# Shaping a nanobody against ribosomal protein uS15

Let's begin with the surface our nanobody covers. It is mostly helical, mixing hydrophobic side chains with polar and charged ones, and it extends onto a short loop at the end of the chain. It belongs to small ribosomal subunit protein uS15. Every structure and outcome here comes from a model's prediction, and none from an experiment.

The target sequence: MSLDTTEKQQLINANQTHGTDTGSVEVQVAMLSERITKLSSHLQENKHDFSSRQGLLKMIGRRKRLLSYVRGKSEQRYNGLITKLGIRG

The starting nanobody: QVQLQESGGGLVQAGGSLRLSCAASRSIDSLFGINWYRQPPGMQRELVATIRPFGIINYADSVKGRFTISRDRARNTVYLQMNSLKPEDTGVYYCNAIRLSLDGPEQTHYWGQGTQVTVSS

Predicted starting complex, target first:
């Protein structure tokens, strides 16, 4: 499950206002969060799709790594991002 | 814990308009998504519209151009403006909010009680 072009552009636009860092990591986290949500919903309907379940777990792991990177750069940046995306820590 | 309360449903003639409201008990800016679903009589619940924290909006094909989702962050409220209503739009409309898990695939879903919309011909 991937984001369509309109969803990608909306996410890029929402994150480009920060200036000094293009927000590339934040955009990646936001994109991953959307993909995780769509795939998780798919798996509630298709519980035997083990290939997609493995993909979901990989995306969760990648999001965790990106969040750790952001946290290492700035605790404030990390906290703002997880709050804005509704991620429960 | 998020509590959601829908309002604004009712009986309306075809071609009419209604505005549904979904009031949340805490800031909607800290939720991943707020959605409107509907359940037509005798049918399964279906997604109508979504709004995400960055303002990403999606609509079901059946309502595009007629329905508009919006939010009022100061009032912690999400709206569904329903114009040009058809009998096919009849159903119970539910507000749904999502919070994501950091460490797993789990999502926490919060649901309102629903509000009835009936569109007469």
């Amino acid at each position: 499950m991937s984001l369509d072009t309109t969803e990608k552009q909306q996410l890029i636009n929402a994150n480009q206002t920060h200036g000094t860092d293009t927000g590339s990591v934040e955009v990646q986290v936001a994109m991953l969060s959307e993909r995780i949500t769509k795939l998780s919903s798919h798996l509630q309907e298709n519980k035997h799709d083990f290939s997609s379940r493995q993909g979901l777990l990989k995306m969760i792991g990648r999001r965790k790594r990106l969040l750790s990177y952001v946290r290492g750069k700035s605790e404030q940046r990390y906290n703002g991002l997880i709050t804005k995306l509704g991620i429960r820590g | 814990q998020v509590q959601l309360q829908e309002s604004g449903g009712g009986l309306v003639q075809a071609g009419g308009s209604l505005r549904l409201s979904c009031a949340a008990s805490r800031s909607i800016d800290s939720l991943f998504g707020i959605n409107w679903y509907r359940q037509p009589p005798g049918m399964q619940r279906e997604l109508v519209a979504t709004i995400r924290p960055f303002g990403i909006i999606n609509y079901a094909d059946s309502v595009k151009g007629r329905f508009t989702i919006s939010r009022d962050r100061a009032r912690n409220t999400v709206y569904l403006q329903m114009n040009s209503l058809k009998p096919e739009d009849t159903g119970v409309y539910y507000c749904n909010a999502i919070r994501l898990s950091l460490d797993g695939p789990e999502q926490t879903h919060y649901w309102g009680q629903g509000t009835q919309v009936t569109v007469s011909s």

Numbering runs sequentially along each chain, with no antibody scheme. I mark the target's residues with the word "target", and all others are the nanobody's. Its binding loops are CDR1, CDR2 and CDR3. We build each design on the best so far, the baseline, and compare it with that baseline.

## D29T/S30A

We start in CDR1 with D29T/S30A, and the design is expected to bind about as well as the baseline. Position 29 only grazes target T83 and K84, before and after, and position 30 does the same with target T83 and G86. Removing a charge and a hydroxyl this far out on the rim probably costs little. We keep the starting sequence.

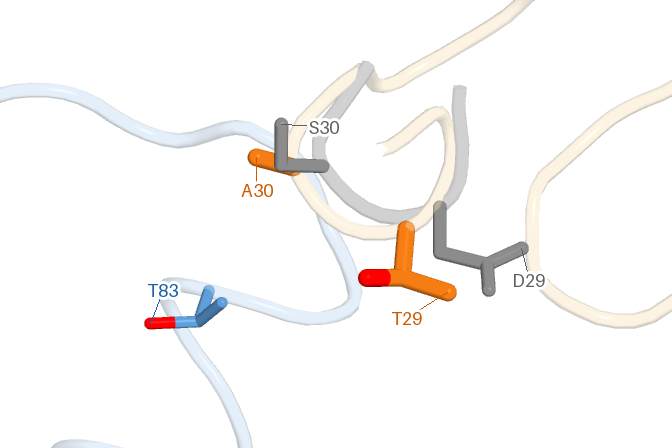
S30A and D29T appear beside target T83, with old side chains in gray, new ones in orange and the target in blue. Here and below, any dashes link polar atoms that lie close in one sampled model; a bond that most other predictions lack is treated as absent in the text.

## F54H/L100I/D103G

With F54H in CDR2 and L100I/D103G in CDR3, we expect a weaker binder. In the baseline, F54 rests against target A14, N15, A30, K84 and L85. L100 forms backbone hydrogen bonds with target G86 and R88, and D103 makes a salt bridge to target K64. The variant cannot be placed reliably, so its contacts are unknown. Histidine may be too small and polar to replace F54, but any of these changes could be responsible, and we drop them all.

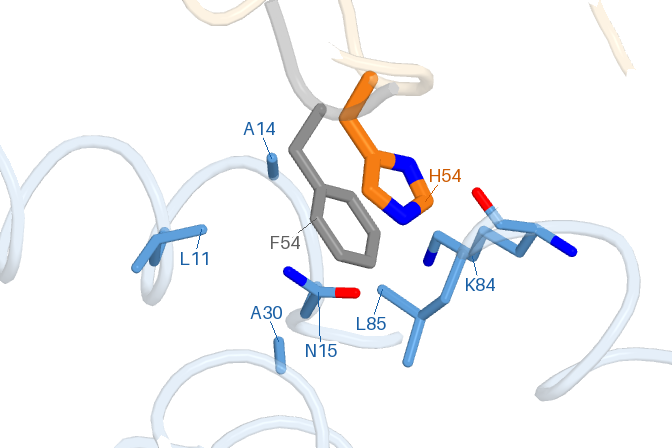
F54H is shown among target L11, A14, N15, A30, K84 and L85.

## S30T/D103L/Q107N

S30T in CDR1, with D103L/Q107N in CDR3, leaves expected binding essentially level. T30 stays peripheral. L103 gives up the salt bridge and lies against target K64, while N107 replaces glutamine's packing against target T37 with a hydrogen bond. F54 also loses touch with target A30. These look like roughly even trades, and the baseline stands.

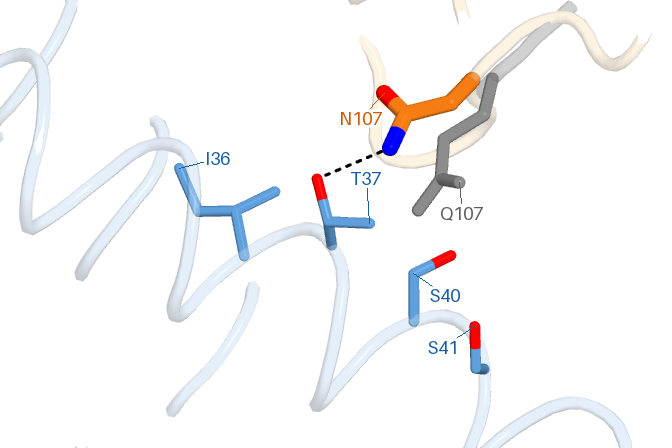
Q107N is drawn with target I36, T37, S40 and S41.

## F32L/N58Y

Pair F32L in CDR1 with N58Y in CDR2, and the result is expected to be a weaker binder. F32 lies across target S33, E34, T37 and L85, and N58 hydrogen-bonds to target E7. No dependable pose emerges for their replacements. Leucine may cover that surface less well than a flat ring, though we cannot separate this from the effect at 58. Neither change is kept.

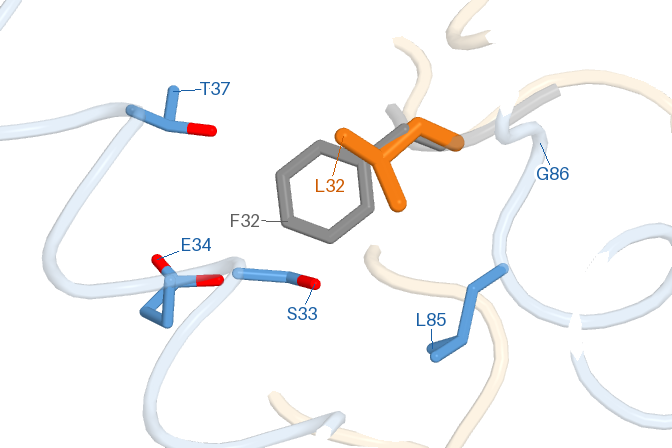
F32L, with the variant laid onto the baseline's pose, is shown by target S33, E34, T37, L85 and G86.

## D29Y/I56P/I57Y

Next come D29Y in CDR1 and I56P/I57Y in CDR2, a design expected to be neither stronger nor weaker. Both tyrosines make more contact than the residues they replace. Y29 meets target T83, and Y57 reaches target E7 and E34, hydrogen-bonding to the former. But P56 loses most of isoleucine's packing against target Q10 and L11, N58 loses its hydrogen bond, and F32 and F54 shed some packing. Gains and losses seem to cancel, so the baseline stays.

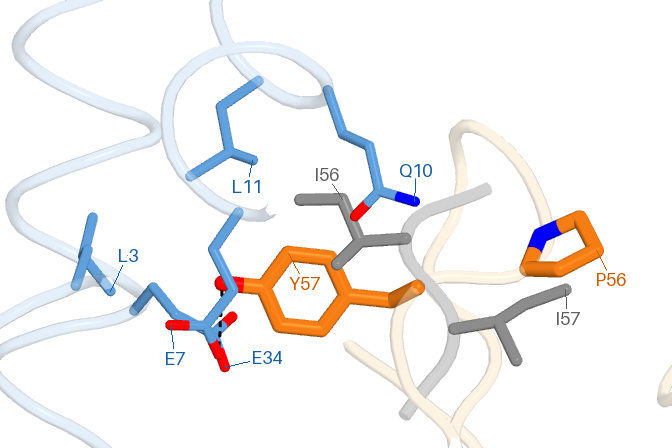
I57Y and I56P appear with target L3, E7, Q10, L11 and E34.

## L31N/F54L

L31N in CDR1 and F54L in CDR2 give what is expected to be a weaker binder. L31 only brushes target G86, whereas F54 is well surrounded. The variant's placement is uncertain. Losing the ring at 54 is a plausible cause, but L31 might also support the shape of its own loop. We set both changes aside.

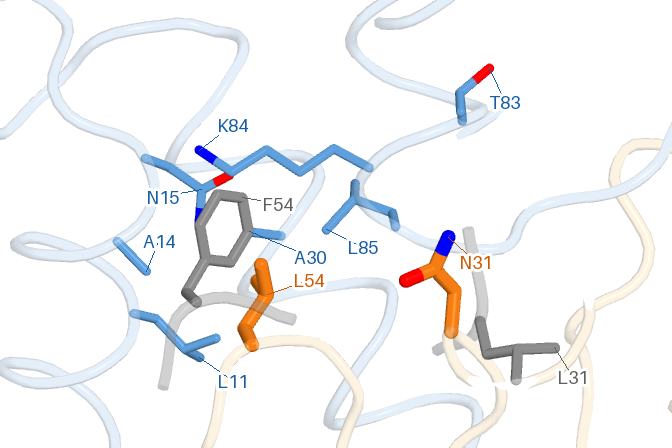
F54L and L31N are shown with target L11, A14, N15, A30, T83, K84 and L85.

## F54Y/L100H

F54Y in CDR2 comes with L100H in CDR3, and this design is expected to be a stronger binder. Y54 keeps the packing of F54, extends it to target L11 and adds a hydrogen bond to target N15. H100 retains leucine's backbone bonds and its contact with target I87. It also settles against target S33 and I36 and hydrogen-bonds to target T37 and R63.

Notice the shared chemistry: each new ring offers both a surface for packing and a polar group. That probably suits these partly polar sites, although we cannot divide the credit. This becomes the baseline.

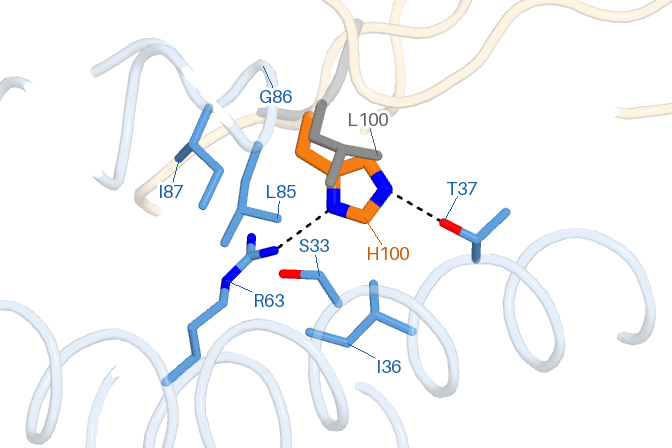
L100H is drawn among target S33, I36, T37, R63, L85, G86 and I87.

## F32Y/N58V/G104I

F32Y/N58V/G104I changes CDR1, CDR2 and CDR3 respectively, and we expect a stronger binder. Y32 packs where F32 does and adds hydrogen bonds to the side chain and backbone of target E34. V58 gives up the bond to target E7, and I104, like the glycine, hardly reaches target I60. The new hydroxyl is the most visible explanation, but it is not tested alone. All three changes go forward.

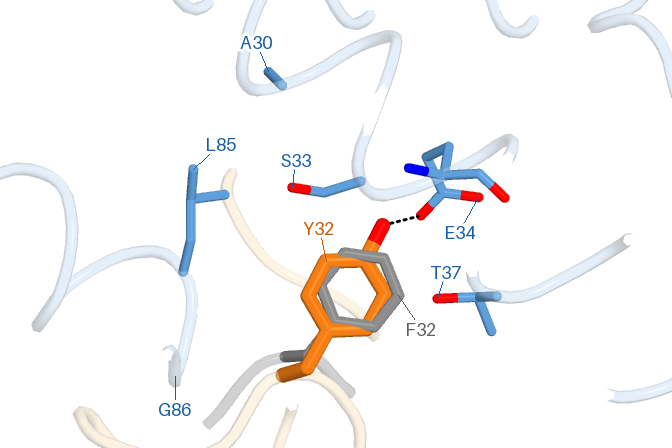
F32Y appears beside target A30, S33, E34, T37, L85 and G86.

## D29S/L31G

Within CDR1, D29S/L31G is expected to be a much weaker binder. D29 skims target T83 and K84, L31 skims target K84 and G86, and the variant has no trustworthy pose. Such light contacts don't explain so large a drop. Perhaps glycine loosens the loop right beside Y32. The baseline is unchanged.

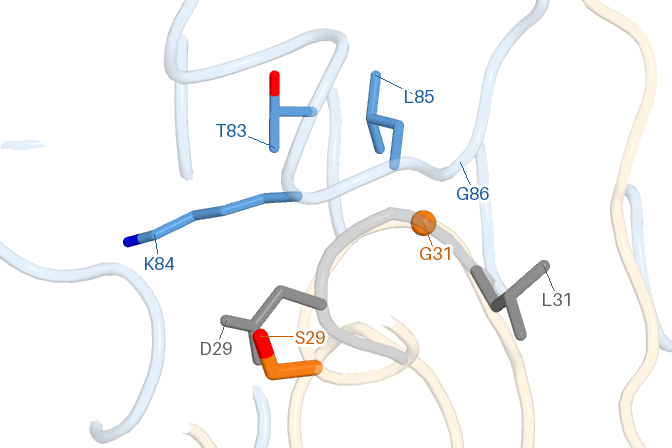
L31G and D29S are shown near target T83, K84, L85 and G86.

## V58N/D103N/Q107V

Now take V58N in CDR2 with D103N/Q107V in CDR3: the design is expected to be a stronger binder. The restored N58 only grazes target Q10, and N103 loses the salt bridge to target K64. Q107 packs against and hydrogen-bonds to target T37, whereas V107 sits against target S40.

Those local contacts don't explain a gain, so look further out. Framework R45 now forms a salt bridge with target E45, I56 regains contact with target Q10, and I98 meets target T37, though Y32, R99 and H100 each give up some contact. The interface may be settling into a better overall fit. We adopt this as the baseline.

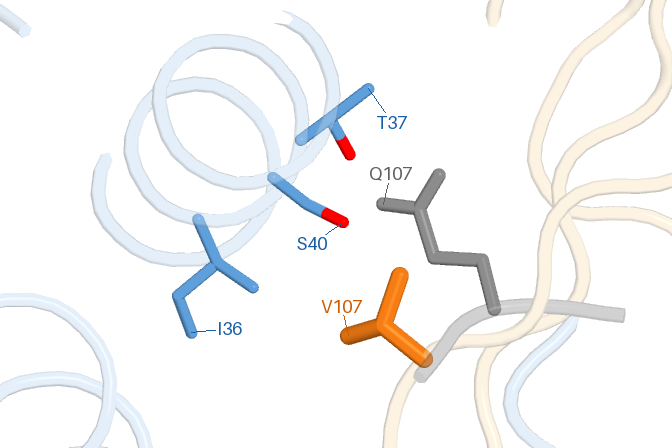
Q107V is drawn beside target I36, T37 and S40.

## Y32M/E106V

From Y32M in CDR1 and E106V in CDR3, we expect a much weaker binder. M32 still touches target S33 and T37, but the hydrogen bonds to target E34 disappear, and both it and P53 lose target L85. V106 lies against target I60 just as the glutamate does. That points toward the missing tyrosine, though removing the charge at 106 could contribute. We keep neither change.

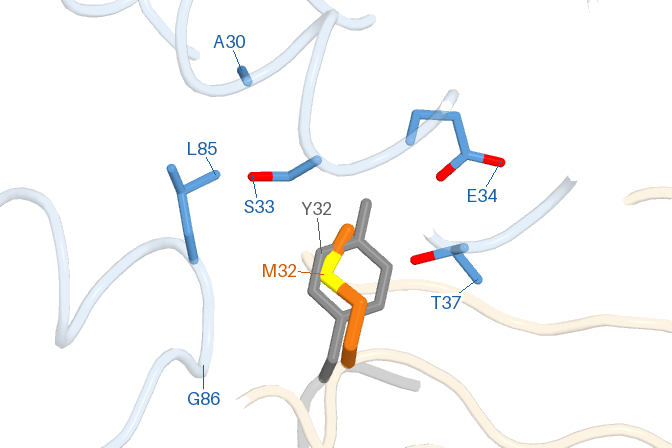
Y32M is shown with target A30, S33, E34, T37, L85 and G86.

## Y32W/H109R

Y32W in CDR1, together with H109R in CDR3, is expected to be a weaker binder. W32 packs against target S33, E34 and L85 and hydrogen-bonds to target T37, but lacks tyrosine's bonds to target E34. H109 hydrogen-bonds to target S40 and nestles against target S40, S41 and Q44, while R109 offers only a hydrogen bond to target S41. The R45 salt bridge and some Y54 packing also go. The larger side chains may disturb the fit, and the baseline holds.

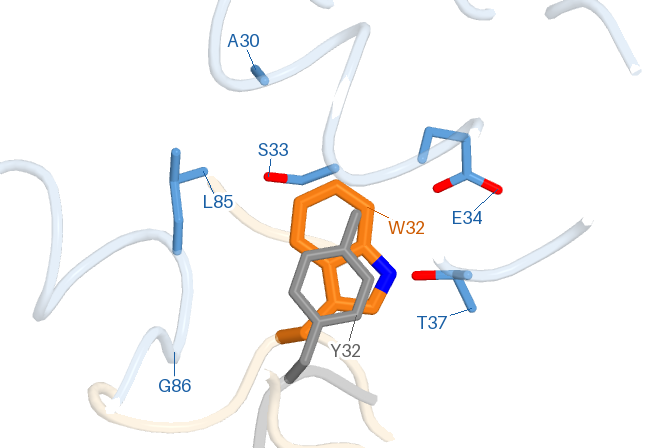
Y32W appears against target A30, S33, E34, T37, L85 and G86.

## Y32D/I56L/N103T

Y32D/I56L/N103T alters each loop in turn, and a much weaker binder is expected. In the baseline, Y32 bonds to target E34, I56 lies against target Q10 and L11, and N103 scarcely meets target G89. The variant has no reliable pose. Still, aspartate at 32 removes the ring and would put a negative charge near a target glutamate, which makes it a reasonable suspect. We discard these changes.

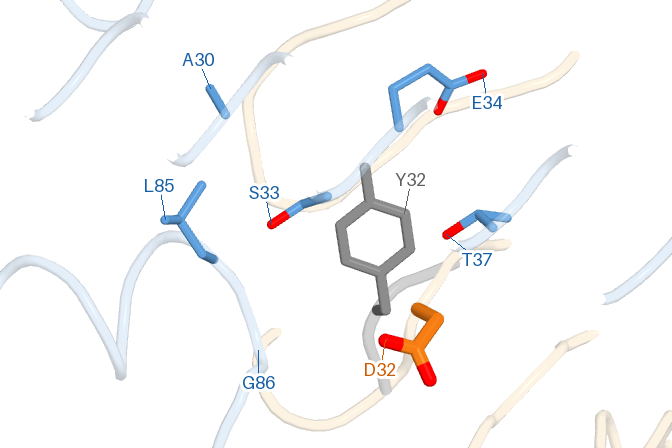
Y32D is drawn near target A30, S33, E34, T37, L85 and G86.

## R52K/Y54L/H100L

With R52K/Y54L in CDR2 and H100L in CDR3, the design is expected to be a far weaker binder. R52 forms a salt bridge with target E34, which lysine could in principle preserve. Leucine side chains, however, cannot make the hydrogen bonds from Y54 to target N15, or from H100 to target T37 and R63. This is chemical inference, since the new pose is too uncertain to read. We stay with the baseline.

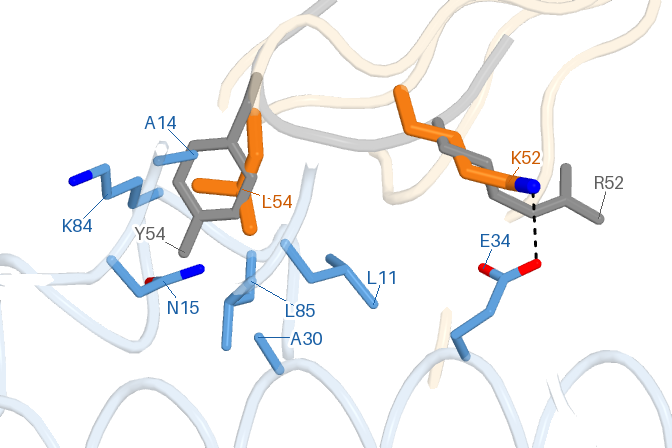
Y54L and R52K are shown with target L11, A14, N15, A30, E34, K84 and L85.

## R52K/R99I

Combine R52K in CDR2 with R99I in CDR3, and expected binding is about the same. K52 keeps the salt bridge to target E34 and adds one to target E7. I99 packs against target R88, which R99 only brushes, while the R45 salt bridge is lost. Either positive side chain seems acceptable at 52, which suggests that the leucines account for the previous design's drop. The baseline remains.

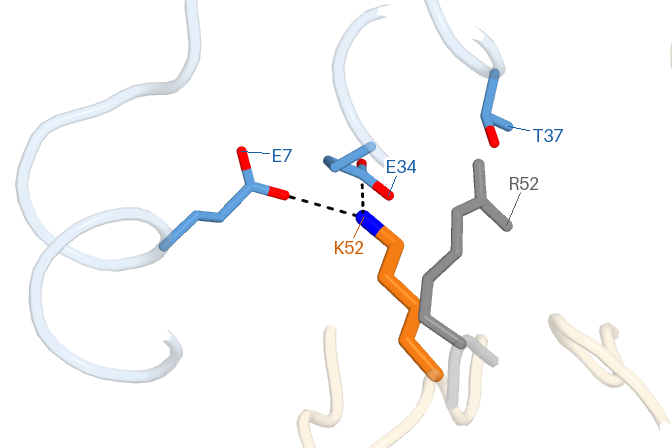
R52K appears beside target E7, E34 and T37.

## Y32F/Y54F/H100L

Y32F/Y54F/H100L restores a starting residue in each loop, and we expect a much weaker binder. Much of the packing survives, as does backbone pairing at 100. What disappears is the hydrogen bonding from these side chains to target E34, N15, T37 and R63, along with a few contacts elsewhere, including the R45 salt bridge. This supports the polar groups mattering as a set, without ranking them. The reversions are not kept.

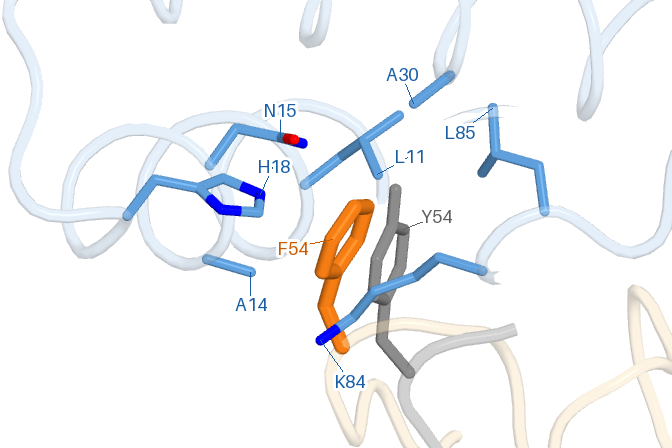
Y54F is drawn among target L11, A14, N15, H18, A30, K84 and L85.

## F32Y/F54Y/L100H/D103N/G104I/Q107V

These accumulated changes define the best design overall, with position 58 back at its original asparagine. It is expected to be a much stronger binder than the starting nanobody, and its interface is predicted with confidence.

Its sequence: QVQLQESGGGLVQAGGSLRLSCAASRSIDSLYGINWYRQPPGMQRELVATIRPYGIINYADSVKGRFTISRDRARNTVYLQMNSLKPEDTGVYYCNAIRHSLNIPEVTHYWGQGTQVTVSS

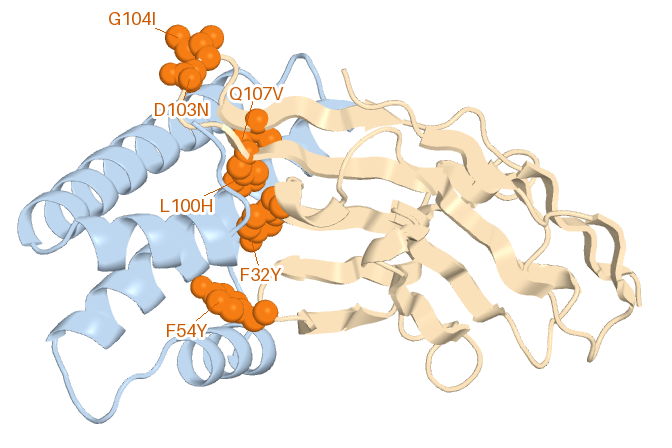
The whole final complex shows the target in pale blue, the nanobody in pale orange and the side chains that differ from the start as orange spheres.

So what does this target want? The predictions favor rings that both pack and hydrogen-bond: tyrosine at 32 facing target E34, tyrosine at 54 by target N15, and histidine at 100 reaching target T37 and R63. None is tested alone, so the evidence is strongest for the group.

Around them, the favored design has a positive side chain at 52 for target E34, and backbone pairing from 100 and 102 to target R88. P53, I56, L102 and V107 supply hydrophobic packing, while H109 and framework R45 and W111 engage the target helix from S40 to E45. Positions 29 and 30 look fairly tolerant, and the salt bridge from 103 appears dispensable.

The predictions disfavor designs with aliphatic, acidic or oversized residues at 32, leucine or histidine at 54, or aliphatic residues in place of H100. They also counsel caution in replacing L31, however little of the target it touches.